# Mutating a nanobody against a YlxR domain protein

The target is the YlxR domain-containing protein from Meiothermus.

Target sequence: MPGKHIPIRQCVACRTRRPKRELLRIVLGEAGPVIDPTGRRPGRGAYVCPDNPECWSEKKLRRFAGAKATELSQALRTLLEGLLPRPS

Starting nanobody, numbered sequentially along the chain: QVQLQESGGGLVQAGGSLRLSCVASGRIDDEYAMVWFRQAPGKERKFVAAILDTFIRYAESVKGRFTISRDNAKNTVHLQMNSLKPEDTAVYYCHSRDVNTGADYWGKGTQVTVSS

In silico complex, binder last:
Amino acid sequence: MPGKHIPIRQCVACRTRRPKRELLRIVLGEAGPVIDPTGRRPGRGAYVCPDNPECWSEKKLRRFAGAKATELSQALRTLLEGLLPRPS
Amino acid sequence: QVQLQESGGGLVQAGGSLRLSCVASGRIDDEYAMVWFRQAPGKERKFVAAILDTFIRYAESVKGRFTISRDNAKNTVHLQMNSLKPEDTAVYYCHSRDVNTGADYWGKGTQVTVSS
């Protein structure tokens, strides 16, 4: 098991608290949302579950992203659903 | 521009193992999602496993049997396939996706055949 100093963050969509390394970081940049998988991009960020499609809904993202929630939802779905092909 | 080449496929008996490799010709780093898909004859391409930085995801049908890993020093992604079943028979494709631009690349595929 990892040590007791594992950073914990809350998913902005479902509010579940998880180790930071299990969450995908998002930064709201000037040109829209930026997905930051390594956590190295500057700026204030938030975290979202990468393994739960309900966390990518614009409704649940609105508190964090405001008017950009639709764009963020589409970016997350495009990235994460693109890893799962459509059923035939 | 990224080109992907799969290797390591072949014929193996059920219960056996294979290790697939995908070598990239362009730089890949931890901001690329690297994905294995497979396609059986007459079927749609199906997700197998993905790695994005520390995030790893498996299709339910392969959990516990397959392991994806990435070696950035060699620009290579691996798929260790254990306890193979005839249902795993397919062409296996390596896929990369830039997480922010959406640019994506596909390899040519490598055949895996699991005999009963």
């Amino acid at each position: 098991m990892p040590g007791k100093h594992i950073p914990i963050r809350q998913c902005v969509a479902c509010r579940t608290r998880r180790p930071k390394r299990e969450l995908l970081r998002i930064v709201l940049g000037e040109a829209g949302p930026v997905i930051d998988p390594t956590g190295r991009r500057p700026g204030r960020g938030a975290y979202v579950c990468p393994d739960n499609p309900e966390c990518w809904s614009e409704k649940k993202l609105r508190r964090f992203a405001g008017a950009k929630a639709t764009e963020l939802s589409q970016a997350l779905r495009t990235l994460l659903e693109g890893l799962l092909p459509r059923p035939s | 521009q990224v080109q992907l080449q799969e290797s390591g496929g072949g014929l193996v008996q059920a219960g056996g193992s294979l290790r697939l490799s995908c070598v990239a010709s362009g730089r890949i780093d931890d901001e690329y999602a690297m994905v294995w898909f497979r396609q059986a004859p007459g079927k749609e391409r199906k997700f197998v496993a993905a790695i994005l930085d520390t995030f790893i995801r498996y299709a339910e049908s392969v959990k516990g049997r397959f392991t994806i890993s990435r070696d950035n020093a060699k620009n290579t992604v691996h798929l260790q396939m254990n306890s193979l079943k005839p249902e795993d028979t397919a062409v296996y494709y390596c896929h990369s996706r830039d997480v922010n631009t959406g640019a994506d690349y596909w390899g040519k595929g490598t055949q895996v055949t699991v005999s009963s």

All structures and changes in binding described here were predicted by computer, not measured.

1. With the starting nanobody as the reference, mutating glutamate 31 to arginine and valine 99 to isoleucine weakened predicted binding. In CDR1, Glu31 had formed a salt bridge with target Arg41, despite lying near the like-charged Asp36. In CDR3, Val99 had rested against target Pro37 and Leu79. Arginine may have turned the salt bridge into a repulsion, but the mutant could not be placed reliably on the target, and neither mutation was kept.

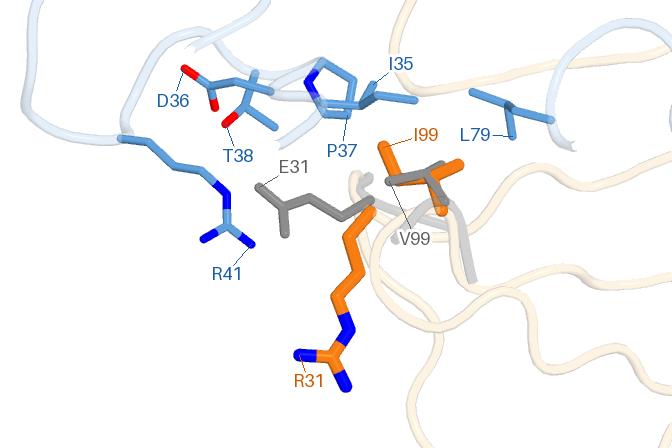
Valine 99 to isoleucine and glutamate 31 to arginine, overlaid on the reference pose near target Pro37, Arg41 and Leu79, with old side chains gray, new ones orange and target residues blue. Only one of the repeated predictions is pictured each time, with dashes for its possible hydrogen bonds; only those that persist from model to model count as bonds in the text.

2. Changing aspartate 30 to lysine and asparagine 100 to histidine was expected to hurt binding. Asp30 had only grazed target Pro37 and Thr38, whereas Asn100 lay against target Ile35 and hydrogen-bonded to its backbone. A histidine ring might not reproduce that geometry, although the mutant's pose was too uncertain to tell. The reference stood.

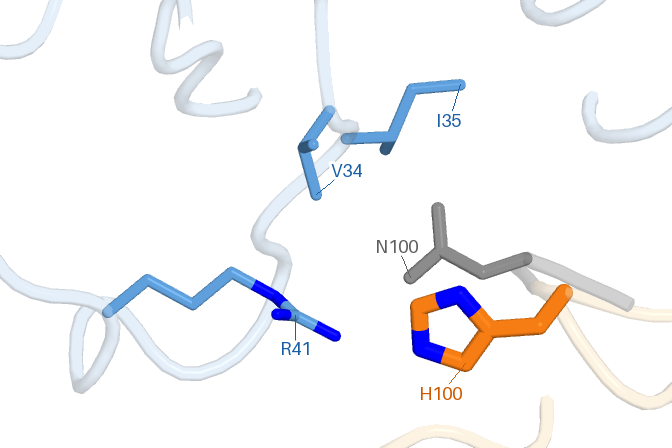
Asparagine 100 to histidine, beside target Val34, Ile35 and Arg41.

3. The mutant carrying aspartate 30 to glutamate and phenylalanine 55 to leucine was predicted to bind more tightly. The longer Glu30 settled against target Thr38, which aspartate had only brushed. In CDR2, Leu55 kept the aromatic ring's contacts with target Glu22, Leu23, Leu24 and Pro50, so a smaller hydrophobic side chain apparently sufficed for this patch. Either mutation could have supplied the gain, and both entered the new reference.

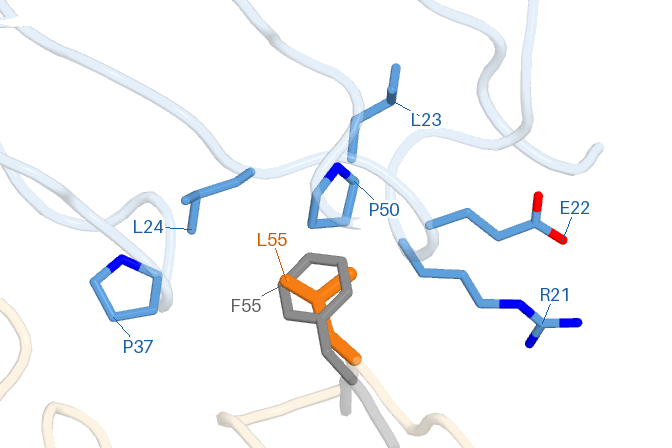
Phenylalanine 55 to leucine, among target Glu22, Leu23, Leu24 and Pro50.

4. Predicted affinity fell sharply when leucine 55 to phenylalanine was combined with arginine 57 to histidine. Arg57 in CDR2 had leaned on target Leu84, a contact that the shorter histidine might not reach. Phenylalanine had been accommodated in the starting design, so its return alone seemed unlikely to explain why no dependable pose emerged. Both mutations were dropped.

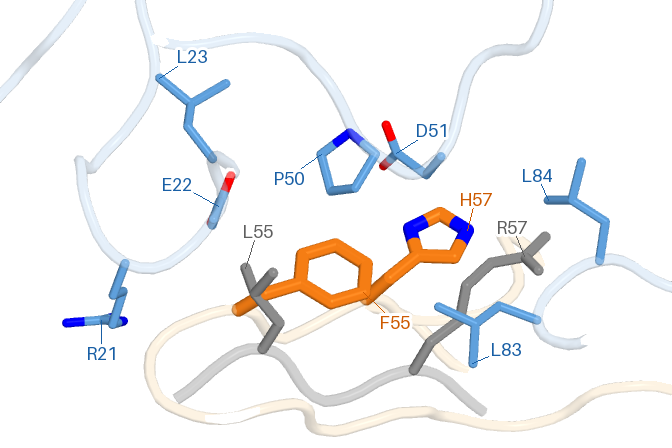
Leucine 55 to phenylalanine and arginine 57 to histidine, with target Glu22, Pro50 and Leu84.

5. Mutating arginine 97 to lysine and asparagine 100 to phenylalanine gave a mutant that ranked far worse. Arg97 in CDR3 had hydrogen-bonded to the backbone of target Thr78, near the like-charged Arg86. Lysine retained the charge with less reach, while phenylalanine had no polar group to offer the target's Ile35 backbone. Two hydrogen bonds were thus at risk, though the modelled complex was too doubtful to confirm their loss. The reference was unchanged.

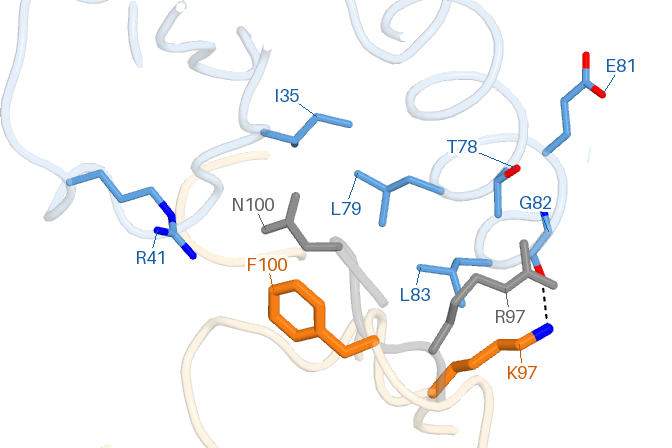
Arginine 97 to lysine and asparagine 100 to phenylalanine, near target Ile35, Thr78 and Leu79.

6. With leucine 52 to arginine and threonine 54 to tyrosine, predicted binding was much weaker. Within CDR2, Leu52 had touched target Pro37, and Thr54 had hydrogen-bonded to the backbone of target Arg21. A charge on a nonpolar surface, or a bulky ring in place of a short hydrogen-bonding residue, could explain the lack of a credible pose. Neither was retained.

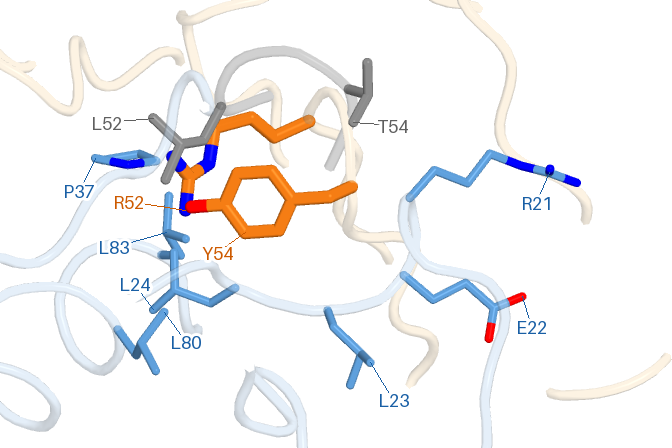
Leucine 52 to arginine and threonine 54 to tyrosine, near target Arg21, Leu24 and Pro37.

7. The pairing of aspartate 53 to leucine with leucine 55 to threonine was expected to hurt considerably. Asp53 had sat against the target loop at Pro37 and Thr38, where leucine removed a charge. Threonine, smaller and more polar than either leucine or phenylalanine, may have covered target Leu24 and Pro50 poorly. The mutant's placement remained unresolved, and it was set aside.

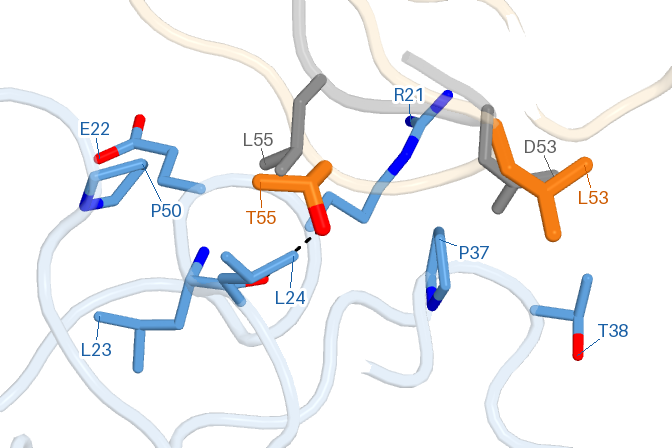
Aspartate 53 to leucine and leucine 55 to threonine, with target Leu24, Pro37, Thr38 and Pro50.

8. Changing glutamate 30 to glutamine and asparagine 100 to arginine greatly decreased predicted affinity. Glutamine preserved the shape that had met target Thr38. Arginine was the larger departure, bringing a long, charged side chain to the backbone contact at target Ile35. That made it the likelier cause, but no trustworthy pose was available to check. The reference stayed.

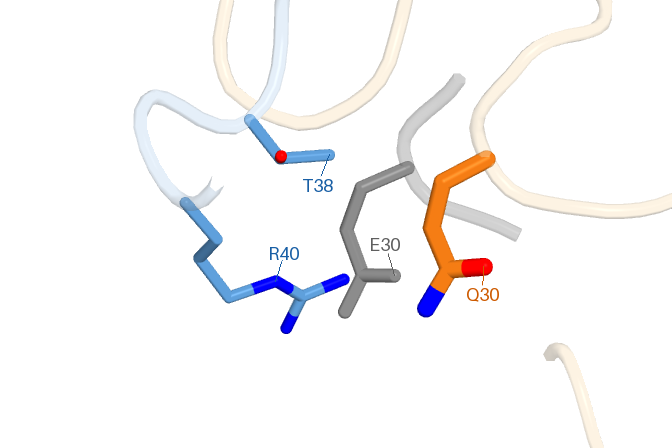
Glutamate 30 to glutamine, beside target Thr38 and Arg40.

9. A mutant with glutamate 30 to aspartate and valine 99 to isoleucine was predicted to bind far more weakly. Val99 had nestled among target Ile35, Pro37 and Leu79. Aspartate merely restored the starting residue, whereas both mutants containing Ile99 lacked a well-defined pose, suggesting little room for an extra carbon. This mutant too was discarded.

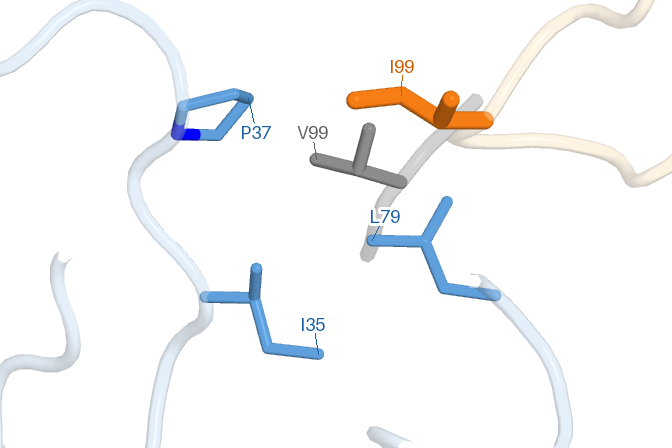
Valine 99 to isoleucine, among target Ile35, Pro37 and Leu79.

10. The combination of histidine 95 to aspartate and arginine 97 to tryptophan ranked much worse. His95, at the base of CDR3, had made no consistent target contact, so any effect there may have been on loop shape. Tryptophan relieved the like-charge pairing with target Arg86 but probably sacrificed the bond to the Thr78 backbone. No convincing complex was found, and the reference held.

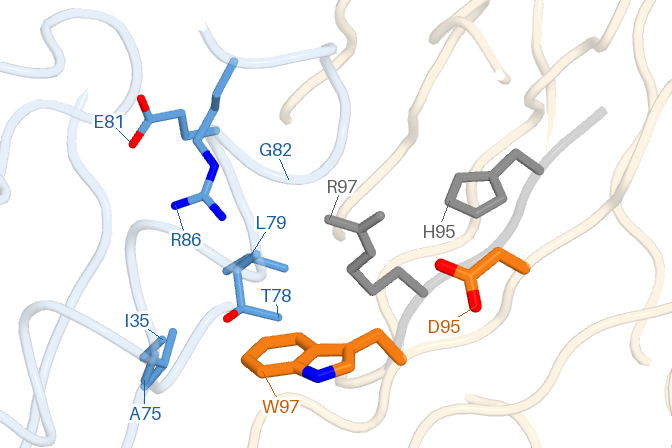
Histidine 95 to aspartate and arginine 97 to tryptophan, near target Thr78, Leu79 and Arg86.

11. Predicted binding weakened greatly with alanine 50 to tryptophan and arginine 97 to tyrosine. Ala50 in CDR2 had just reached target Leu83, and tryptophan may have been far too large for the gap. Tyrosine again put a rigid ring where flexible arginine had met target Thr78. The binding mode was left uncertain, and neither mutation went forward.

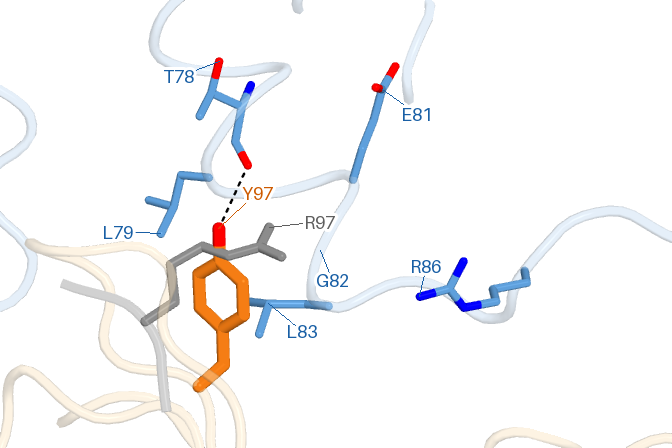
Arginine 97 to tyrosine, with target Thr78, Leu83 and Arg86.

12. Mutating glutamate 31 to alanine and asparagine 100 to tryptophan produced a large decrease in predicted affinity. Alanine avoided repulsion from target Asp36 but could not form the salt bridge with Arg41, and tryptophan may have crowded target Ile35. These possibilities could not be separated, nor the mutant positioned with confidence, and it was not kept.

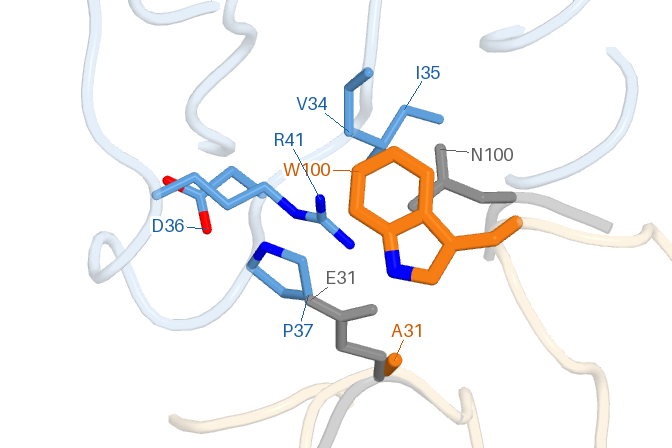
Glutamate 31 to alanine and asparagine 100 to tryptophan, overlaid on the reference pose near target Ile35, Asp36 and Arg41.

13. Together, arginine 97 to tryptophan and asparagine 100 to leucine were expected to hurt binding badly. Both replaced residues had hydrogen-bonded to the target backbone, at Thr78 and Ile35 respectively. Leucine is close to asparagine in size, hinting that polarity mattered at position 100 as well as bulk. No reliable pose supported this reading, and the reference remained.

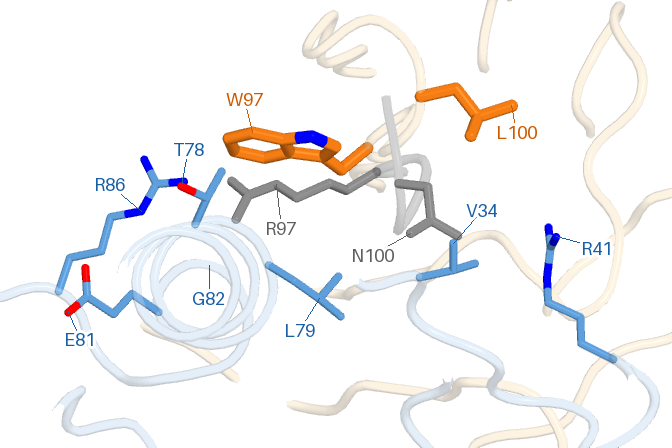
Arginine 97 to tryptophan and asparagine 100 to leucine, overlaid on the reference pose near target Val34, Thr78 and Arg86.

14. The mutant with glutamate 30 to threonine and asparagine 100 to phenylalanine ranked far below the reference. Threonine shortened the side chain touching target Thr38, though aspartate had earlier been accommodated with little contact there. Losing the amide beside target Ile35 seemed the more plausible reason for the ill-defined complex. Both mutations were abandoned.

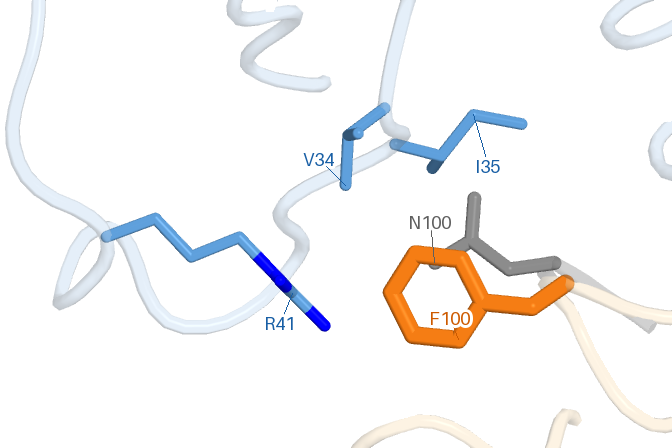
Asparagine 100 to phenylalanine, overlaid on the reference pose beside target Val34, Ile35 and Arg41.

15. Combining leucine 55 to phenylalanine with asparagine 100 to leucine made predicted binding much weaker. Phe55 had previously fitted against target Leu24 and Pro50, so suspicion fell mainly on the hydrogen bond from position 100 to target Ile35. Like every mutant lacking Asn100, this one had no secure pose, and the reference was retained.

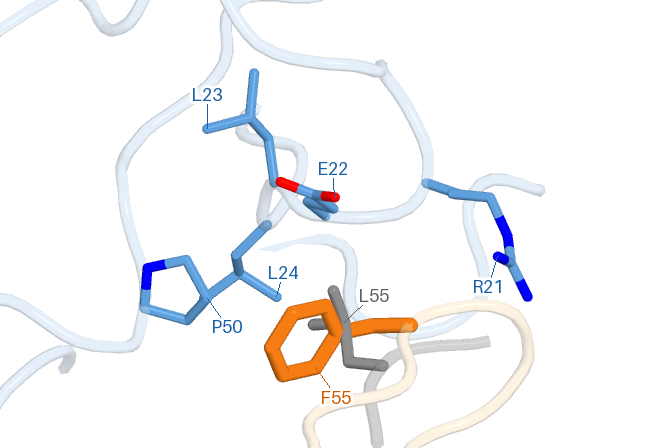
Leucine 55 to phenylalanine, among target Glu22, Leu23, Leu24 and Pro50.

16. With glutamate 30 to glycine and aspartate 98 to asparagine, the nanobody was predicted to bind much more tightly. Gly30 only skimmed target Pro37 and Thr38, and position 98 in CDR3 had no persistent target contact before or after, so the contacts did not explain the gain. Greater backbone freedom or the removal of two negative charges may have contributed. Both mutations were kept.

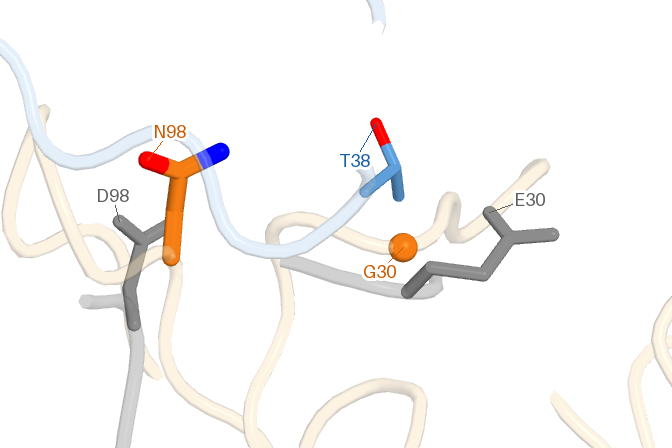
Glutamate 30 to glycine and aspartate 98 to asparagine, with target Thr38.

This last mutant was the best overall. It differed from the start at Gly30, Leu55 and Asn98 and ranked far better, although its predicted interface was only moderately confident.

Final nanobody: QVQLQESGGGLVQAGGSLRLSCVASGRIDGEYAMVWFRQAPGKERKFVAAILDTLIRYAESVKGRFTISRDNAKNTVHLQMNSLKPEDTAVYYCHSRNVNTGADYWGKGTQVTVSS

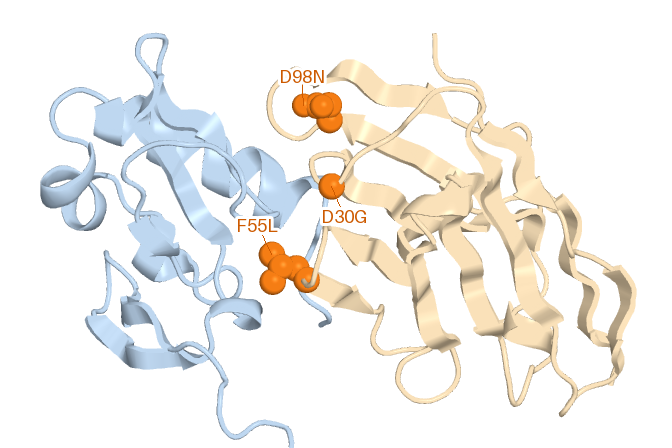
The final complex, with the target pale blue, the nanobody pale orange and side chains that differ from the start as orange spheres.

The predictions favored modest hydrophobic side chains on the target's nonpolar surfaces: binder Val99 against Ile35, Pro37 and Leu79, Leu52 against Pro37, Leu79 and Leu84, and Leu55 against Leu24 and Pro50. Binder Ala33 and Arg97 finally covered target Leu83, with Arg57 on Leu84 and framework Phe47 on Pro85. They also favored compact polar residues facing the target backbone, Asn100 at Ile35 and Thr54 at Arg21, along with Glu31 opposite target Arg41 and Asp53 beside Pro37 and Thr38. Glycine at binder position 30 and asparagine at 98 were favored as a pair, despite making little contact.

Because mutations always came in pairs, the cautions are inferences. The predictions most consistently disfavored replacing binder Asn100 or Arg97. They also argued against removing the acid at 31, enlarging Val99, placing large rings at 50 or 54, and introducing a charge at 52 or a small polar residue at 55.